The target was an exonuclease domain-containing protein from Tremella mesenterica.

Target sequence: MSLPDINRYVALDCEMVGVRDPDRFGGQMSRAACVAIVNHYGGVLFHSYIHAPRHEVLDWRSYITGIYPGDLDNAPSLTEVQGQVFNILRGKIIVGHSVNQDLDALGFTAPASILRDVATYRPFLFDGQLRSLRDLARNILGRSIQVGVHDPVEDAQASMDIFLAVRRAYEKSVSNGNLSAFYSQGFELSDC

Starting minibinder: MDEELLERIEENEAFARNAYYYARQGILTPEEAIELIFLFARNPEEAEERVVAFLAEYFRRRRR

Computed backbone of the complex, before any changes:
């Protein structure tokens, strides 16, 4: 397979809050509260908070997210954000760190063929274990990220730059079928 | 302006910056870093494969 056009790559990252799981009694699930998408230059294509009613949030995760009660009150609805994100992601190859979790939180599922996940890239593993984005950024880029609360723009930019450092080797591994073992199937973002 | 040539320059700059950092971390020797920077200009696929091999060995020995 030939190397994809570099303009097809976008990187995505979300910050999550904990909300009540409507399908499990007493359960909690992650809900996307902020999303960022960047191009291969690290330029911001999209950056938005996402509305969640205060009474539905069980854990704001403020020490990680920087998001406090009230911060999401005037944010666009999840439905509005989903439409904007879908329009940006369609036809793109999506780069991230455990990015299937971010897509799941946004209500999307993507086939493994359009994902480039730096968390599961085999050469980066330790004894079969994934590395944090913070550790990958430090070791591969010499970059300190997440020095306070997490910033989805910073995290998406780091994921992109880590991927681009190994892009050709990564794409060769995709051609050999190494990606699909790490992802569940679900609703598909079109590759057209 | 030749945007295609500027993109190649930017790509070479990014690779060189990363190779320099790898030399500082001991992932590469300075001599290996210089050789890979030169190699990337003419064969970026091979240069990246070699970098990935060095990174894999480095990561194999480190939890963090």
């Amino acid at each position: 397979m030939s190397l994809p056009d570099i303009n097809r790559y976008v990187a995505l990252d979300c910050e999550m809050v904990g909300v009540r799981d409507p399908d499990r009694f007493g359960g909690q699930m992650s809900r996307a509260a902020c999303v960022a998408i960047v191009n291969h230059y690290g330029g911001v294509l999209f950056h938005s908070y996402i509305h969640a009613p205060r009474h539905e949030v069980l854990d704001w995760r403020s020490y990680i997210t920087g998001i406090y009660p009230g911060d999401l009150d005037n944010a666009p609805s999840l439905t509005e954000v989903q439409g904007q994100v879908f329009n940006i992601l369609r036809g793109k190859i999506i780069v991230g760190h455990s990015v299937n979790q971010d897509l799941d939180a946004l209500g999307f599922t993507a086939p493994a063929s359009i994902l480039r996940d730096v968390a599961t890239y085999r050469p980066f593993l330790f004894d079969g274990q994934l590395r944090s984005l913070r550790d990958l950024a430090r070791n591969i880029l010499g970059r300190s990220i997440q020095v306070g609360v997490h910033d989805p723009v910073e995290d998406a930019q780091a994921s992109m730059d880590i991927f681009l450092a190994v892009r050709r080797a990564y794409e060769k591994s995709v051609s050999n079928g190494n990606l699909s073992a790490f992802y569940s199937q679900g609703f598909e973002l079109s590759d057209c | 302006m030749d945007e295609e040539l500027l993109e190649r320059i930017e790509e070479n700059e990014a690779f060189a910056r990363n190779a320099y950092y790898y030399a500082r971390q001991g992932i590469l020797t300075p001599e290996e870093a210089i050789e890979l920077i030169f190699l990337f200009a003419r064969n970026p696929e091979e240069a990246e494969e070699r970098v990935v091999a060095f990174l894999a060995e480095y990561f194999r020995r480190r939890r963090r």

All structures and binding outcomes here were computed, not measured.

The first design was p.Glu11Asp/p.Ala56Phe/p.Tyr58Leu. In the binder's first helix, Glu11 had salt-bridged target Arg168; in its third, Ala56 had rested on target Pro123 and Tyr58 had hydrogen-bonded target Asn139. Compared with the start, this binder showed a large loss of predicted affinity. No reliable pose emerged, leaving the cause unresolved.

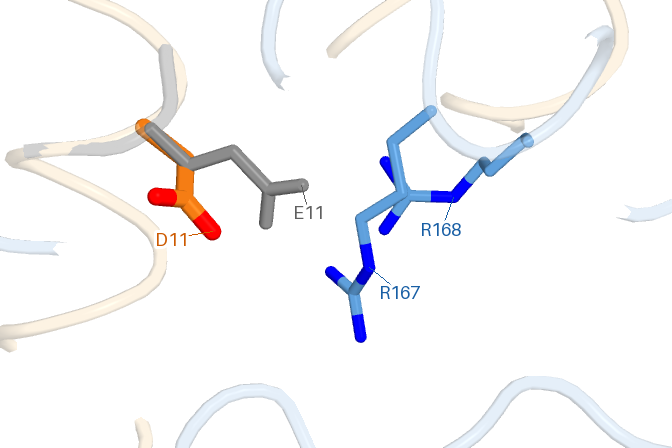
Overlay of p.Glu11Asp on the earlier pose, with the old side chain gray, the new one orange, and target Arg167 and Arg168 blue. Dashes in these pictures mark polar contacts in a single prediction; a bond that most other predictions lack is treated as absent in the text.

Next, p.Tyr21Arg replaced a first-helix ring that had lain against target Ile140, Leu141 and Gly142 and hydrogen-bonded the Arg138 backbone. In a word, the prediction was better, and this became the incumbent. Arg21 bonded to the target backbone at Ile140 and Leu141, and binder Gln25 reached that of Asn139. A flexible side chain perhaps fitted this helix end more easily than a ring.

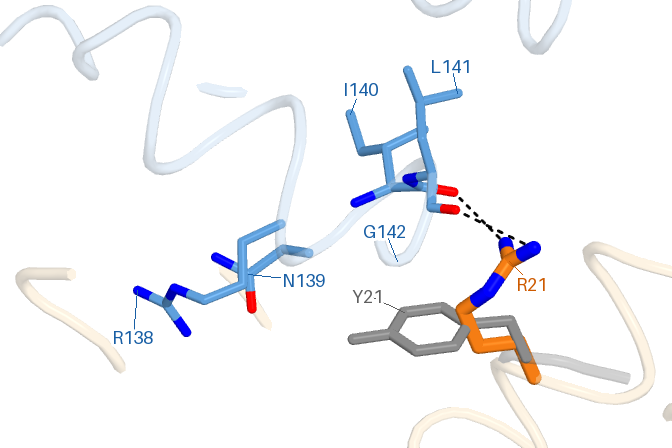
p.Tyr21Arg beside target Arg138 through Gly142.

On that background came p.Glu7Pro/p.Glu11Tyr/p.Glu48Val. Glu7 had grazed target Ile6 and His40, Glu11 had paired with target Arg167 and Arg168, and third-helix Glu48 had bonded to the target backbone from Arg167 to Ala169. The variant showed sharply reduced predicted binding. It could not be placed confidently; removing acids beside arginines and putting proline in a helix were both plausible causes.

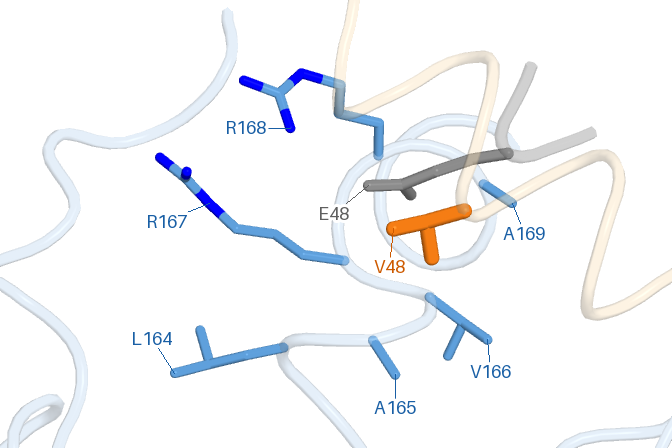
p.Glu48Val overlaid on the earlier pose, with target Leu164 through Ala169.

With p.Glu7Ile/p.Tyr58Thr/p.Phe59Glu, peripheral Glu7 changed alongside Tyr58, the partner of target Asn139, and Phe59, which had nestled among target Phe124, Arg131, Asn139 and Ile140. This was expected to weaken binding greatly. No dependable pose remained, possibly because a carboxylate suited that partly greasy pocket poorly.

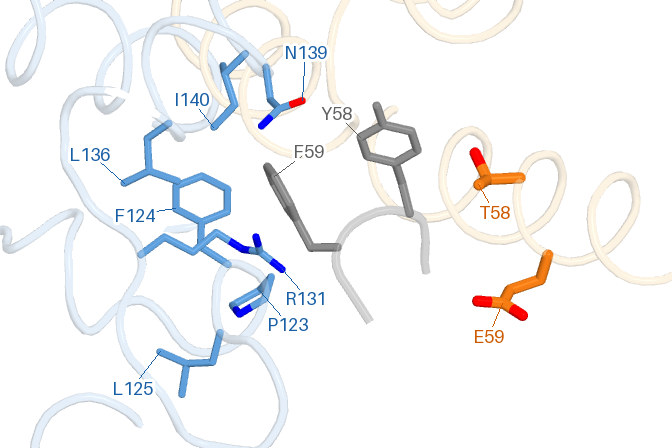
p.Tyr58Thr/p.Phe59Glu overlaid on the earlier pose, near target Phe124, Arg131, Asn139 and Ile140.

In p.Glu7Ala/p.Asn18Glu/p.Arg64Ser, the first two positions had made only glancing contacts, while the backbone of Arg64, in the binder's tail, had bonded to target Arg138 and Asn139. Honestly, the prediction looked like a big step backward. Ser64 held no steady contact and binder Arg63 lost its bond to target Arg131, suggesting a loosened tail, though binder Glu11 also lost target Arg167.

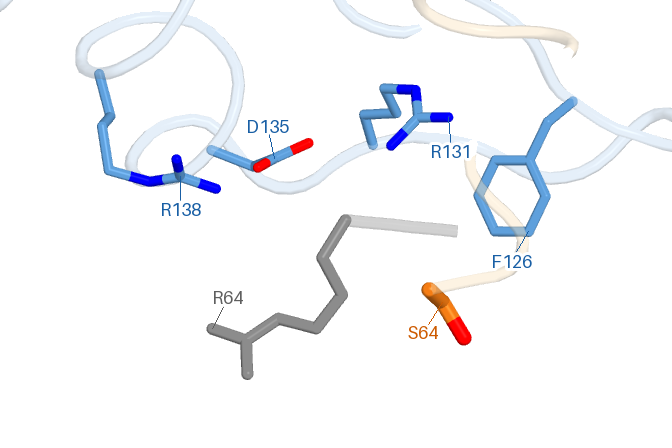
p.Arg64Ser with target Phe126, Arg131, Asp135 and Arg138.

Then came p.Glu7Thr/p.Phe59Leu/p.Arg64Trp, altering the binder's peripheral glutamate, pocket-filling ring and hydrogen-bonded tail end. Predicted call: much weaker binding. Leu59 stayed in the pocket but no longer reached target Ile140, and Trp64 leaned on target Asp135 without the old backbone bonds. Either loss could have mattered.

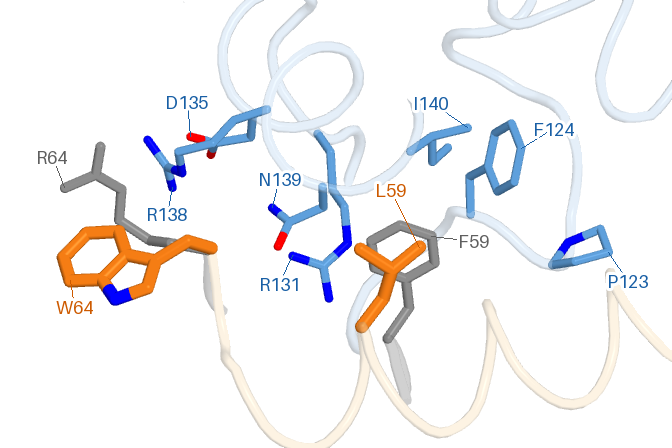
p.Phe59Leu/p.Arg64Trp near target Phe124, Arg131, Asp135 and Ile140.

Before p.Glu10Arg/p.Arg21Leu/p.Tyr22Trp, all in the first helix, Glu10 had brushed target Tyr41, while Arg21 and Tyr22 had both bonded to the target's Ile140 backbone. Against the incumbent, this binder gained predicted affinity, and all three mutations were carried forward. Arg10 hydrogen-bonded target His40 and lay against Tyr41; Trp22 kept the backbone bond and added target Ala165. Those gains probably outweighed the hydrogen bonds Leu21 gave up.

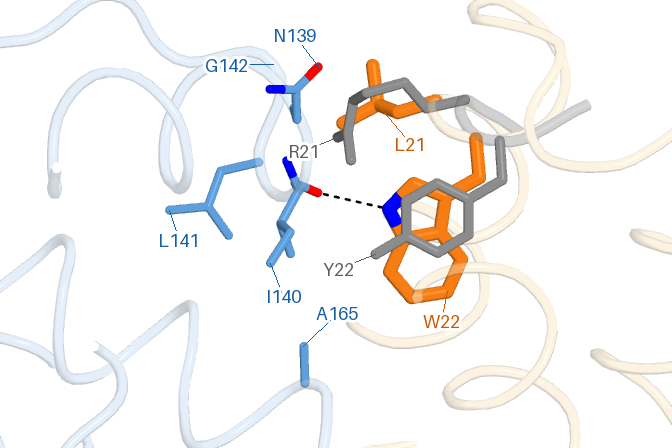
p.Arg21Leu/p.Tyr22Trp with target Asn139 through Gly142 and Ala165.

The design p.Arg62Gln/p.Arg63Glu/p.Arg64Ala replaced the tail arginines, whose backbones had bonded to target Arg131, Arg138 and Asn139. My one-word summary of the prediction: worse. Glu63 salt-bridged target Arg131 and Gln62 bonded to target Asn139, but the backbone bonds vanished, as did binder Tyr58's hydrogen bond. Better charge matching apparently did not compensate.

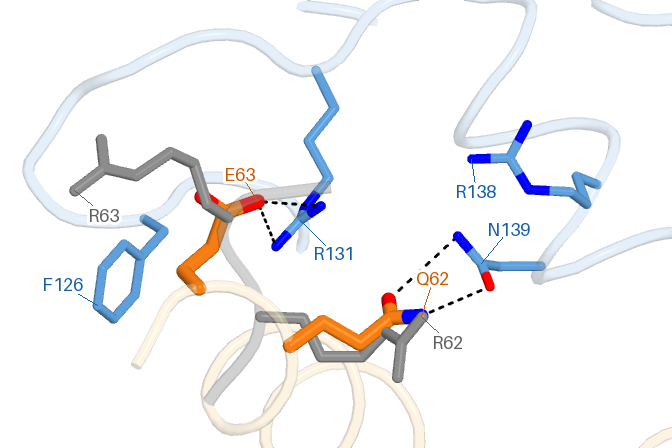
p.Arg62Gln/p.Arg63Glu with target Phe126, Arg131, Arg138 and Asn139.

In p.Asn18Trp/p.Glu48Leu/p.Arg62Tyr, Asn18 had skimmed target Ile140 and Ala165, Glu48 had held the target backbone around Arg168, and Arg62 had bonded to target Arg131. The variant showed far poorer modelled binding. There was no trustworthy pose, but leucine's inability to make Glu48's hydrogen bonds was one suspect.

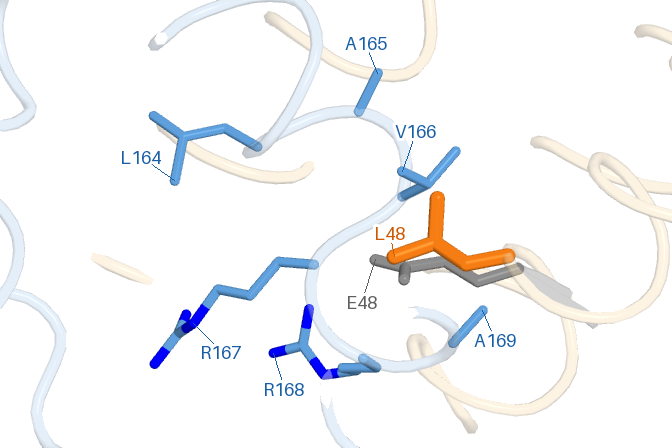
p.Glu48Leu overlaid on the earlier pose, with target Leu164 through Ala169.

For p.Gln25Tyr/p.Glu49Asp/p.Arg64Glu, the old target partners were, respectively, the Asn139 backbone, Lys172, and Arg138 with Asn139. The combination was expected to weaken binding. Asp49 kept its salt bridge and Tyr25 found the target's Arg138 backbone. Glu64 traded its backbone bonds for a bond to target Ser132 and sat near target Asp135, where repulsion may have hurt.

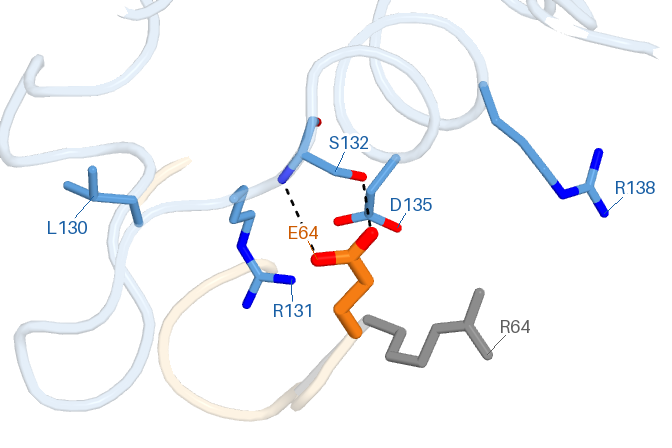
p.Arg64Glu near target Ser132, Asp135 and Arg138.

The single mutation p.Tyr58Val removed a ring that had both touched and hydrogen-bonded target Asn139. Frankly, the modelled mutant looked like a major setback. Val58 scarcely reached that asparagine, and the tail lost backbone bonds to target Arg131 and Arg138. Tyrosine's reach and hydroxyl likely helped seat this whole end of the binder.

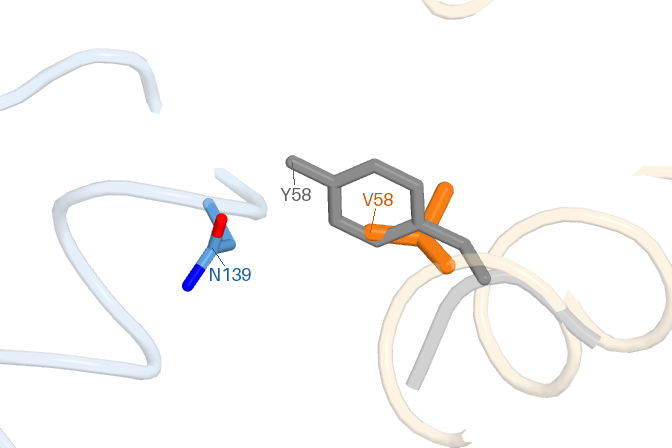
p.Tyr58Val beside target Asn139.

Next was p.Glu48Gln, where the acid had salt-bridged target Arg168 and bonded to the backbone around it. Predicted call: essentially unchanged binding, so the incumbent stayed. Gln48 preserved the bonds to target Arg167, Arg168 and Ala169 and added one to Ala165. This suggested that hydrogen bonding mattered more here than charge.

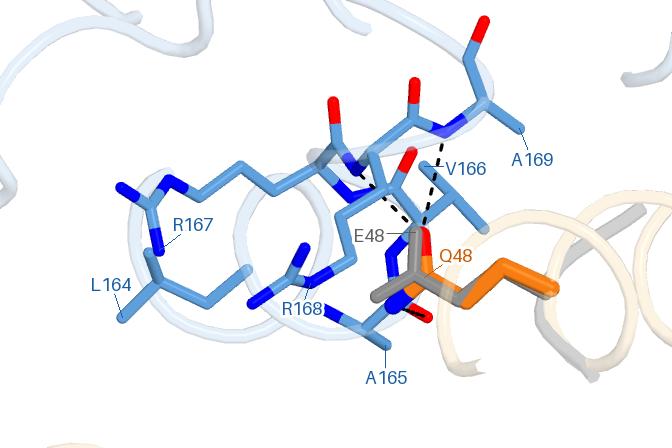
p.Glu48Gln with target Leu164 through Ala169.

Before p.Ala14Arg/p.Gln25Lys/p.Glu45Asp, Ala14 had lacked a steady partner, Gln25 had bonded to the target's Asn139 backbone, and Glu45 had paired with target Lys172. Relative to the incumbent, this binder gained predicted affinity and replaced it. Arg14 lay against target Leu164, Lys25 against target Asn139, and Asp45 paired with target Arg168, which lost its salt bridge to binder Glu48. Broader first-helix packing may have helped, though no mutation was tested alone.

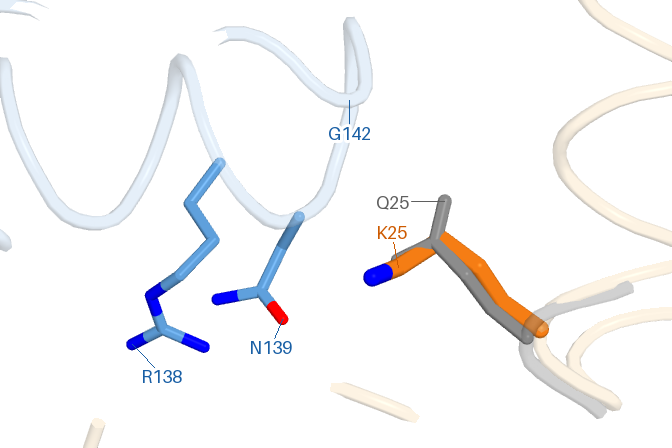
p.Gln25Lys with target Arg138, Asn139 and Gly142.

In p.Phe40Glu/p.Pro44Thr/p.Val52Leu, the binder's second-helix Phe40 had grazed target Arg168, Pro44 had rested on it, and Val52 had fitted among target Pro123, Val166 and Ala169. Summed up briefly, the prediction was much worse. No convincing pose emerged; leucine crowding a snug site was one possibility, losing proline's rigidity another.

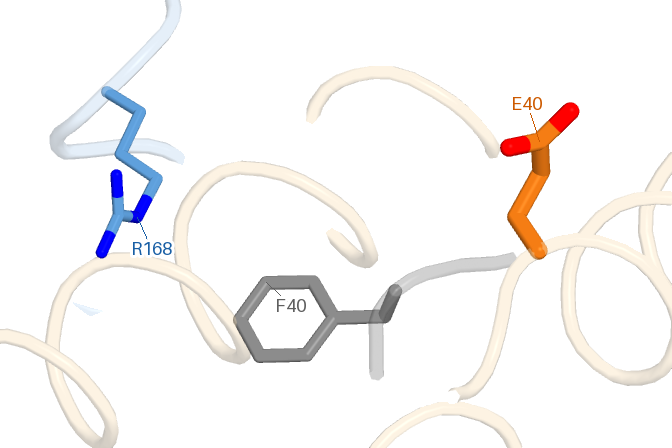
p.Phe40Glu overlaid on the earlier pose, beside target Arg168.

The design p.Arg10Met/p.Glu11Val/p.Phe59Gly replaced the binder's partners for target His40, the Arg167 and Arg168 pair, and the Phe124 pocket. This variant showed greatly reduced predicted binding. It had no reliable placement, plausibly because polar anchors and aromatic packing went together.

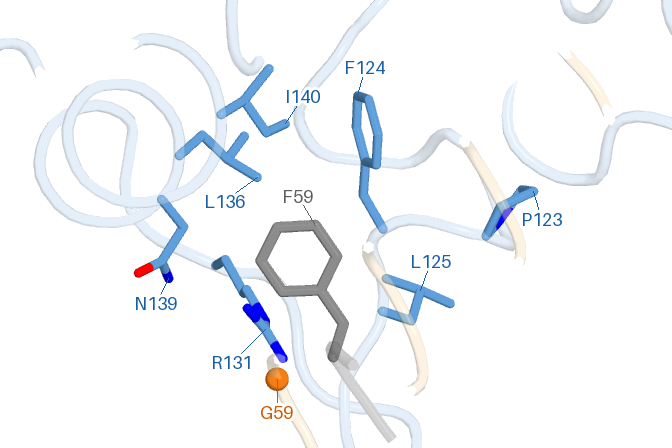
p.Phe59Gly overlaid on the earlier pose, near target Phe124, Leu136 and Ile140.

With p.Glu49Ala/p.Leu55Phe/p.Arg63Phe, Glu49 had paired with target Lys172, Leu55 had brushed target Pro123, Phe124 and Val166, and Arg63 had lain on target Phe126. Binding was expected to fall steeply. Phe55 reached target Ile140 and Phe63 retained target Phe126, but the salt bridge disappeared and binder Trp22, Val52 and Arg62 lost contacts. The added bulk may have shifted the fit.

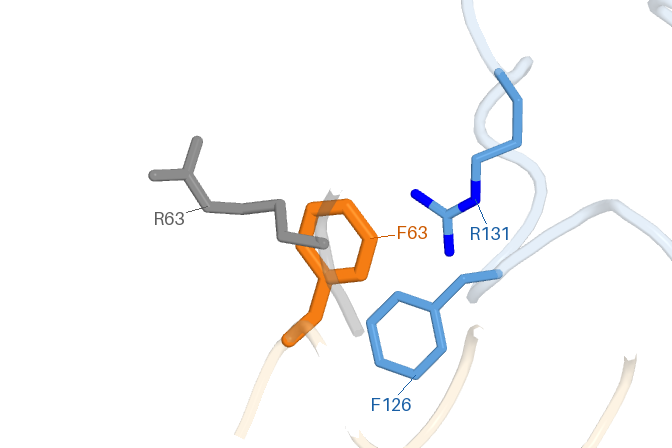
p.Arg63Phe with target Phe126 and Arg131.

In p.Trp22Met/p.Tyr58Leu/p.Phe59Val, the old rings had engaged the target's Ile140 backbone, Asn139 and Phe124 pocket, respectively. Honestly, the prediction looked like a long step backward. No confident placement was found; smaller side chains without hydrogen-bond donors probably could not stand in for those rings.

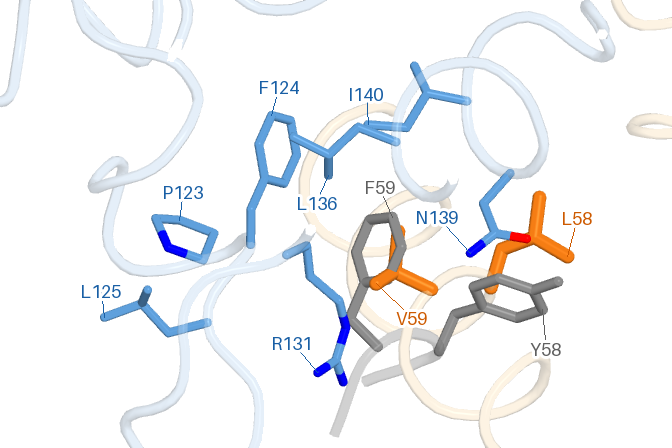
p.Tyr58Leu/p.Phe59Val overlaid on the earlier pose, near target Phe124, Asn139 and Ile140.

The best design overall carried p.Glu10Arg/p.Ala14Arg/p.Tyr21Leu/p.Tyr22Trp/p.Gln25Lys/p.Glu45Asp and was predicted to bind far better than the start.

Final sequence: MDEELLERIRENERFARNAYLWARKGILTPEEAIELIFLFARNPDEAEERVVAFLAEYFRRRRR

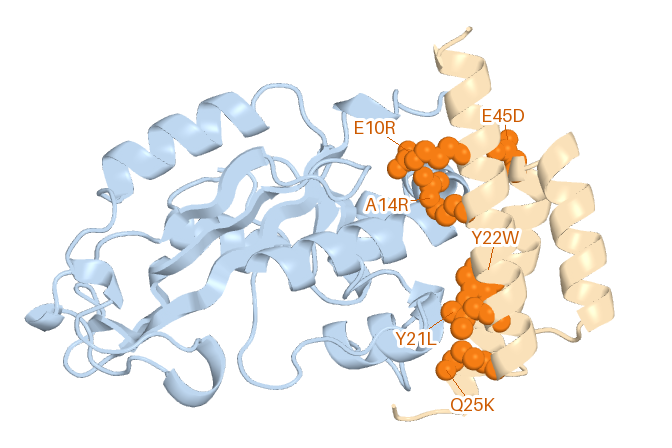
The final complex, with the target pale blue, the binder pale orange and side chains differing from the start as orange spheres.

The predictions favored keeping the binder's third-helix anchors: Tyr58 against target Asn139, Phe59 in the pocket lined by target Phe124, Leu136 and Ile140, compact Val52, and glutamate or glutamine at position 48 to bond to the target backbone. Of these, only positions 48 and 58 were tested alone. They also favored binder acids at 11, 45 and 49, facing target Arg167, Arg168 and Lys172.

The predicted gains came mostly with first-helix changes, largely in combination: arginines at 10 and 14 reaching target His40 and Leu164, arginine or leucine rather than tyrosine at 21, tryptophan at 22 and lysine at 25. The models argued against shrinking the aromatic anchors, putting a purely hydrophobic side chain at 48, adding bulk at 52 or 55, and replacing the tail arginines, whose backbone held target Arg131, Arg138 and Asn139.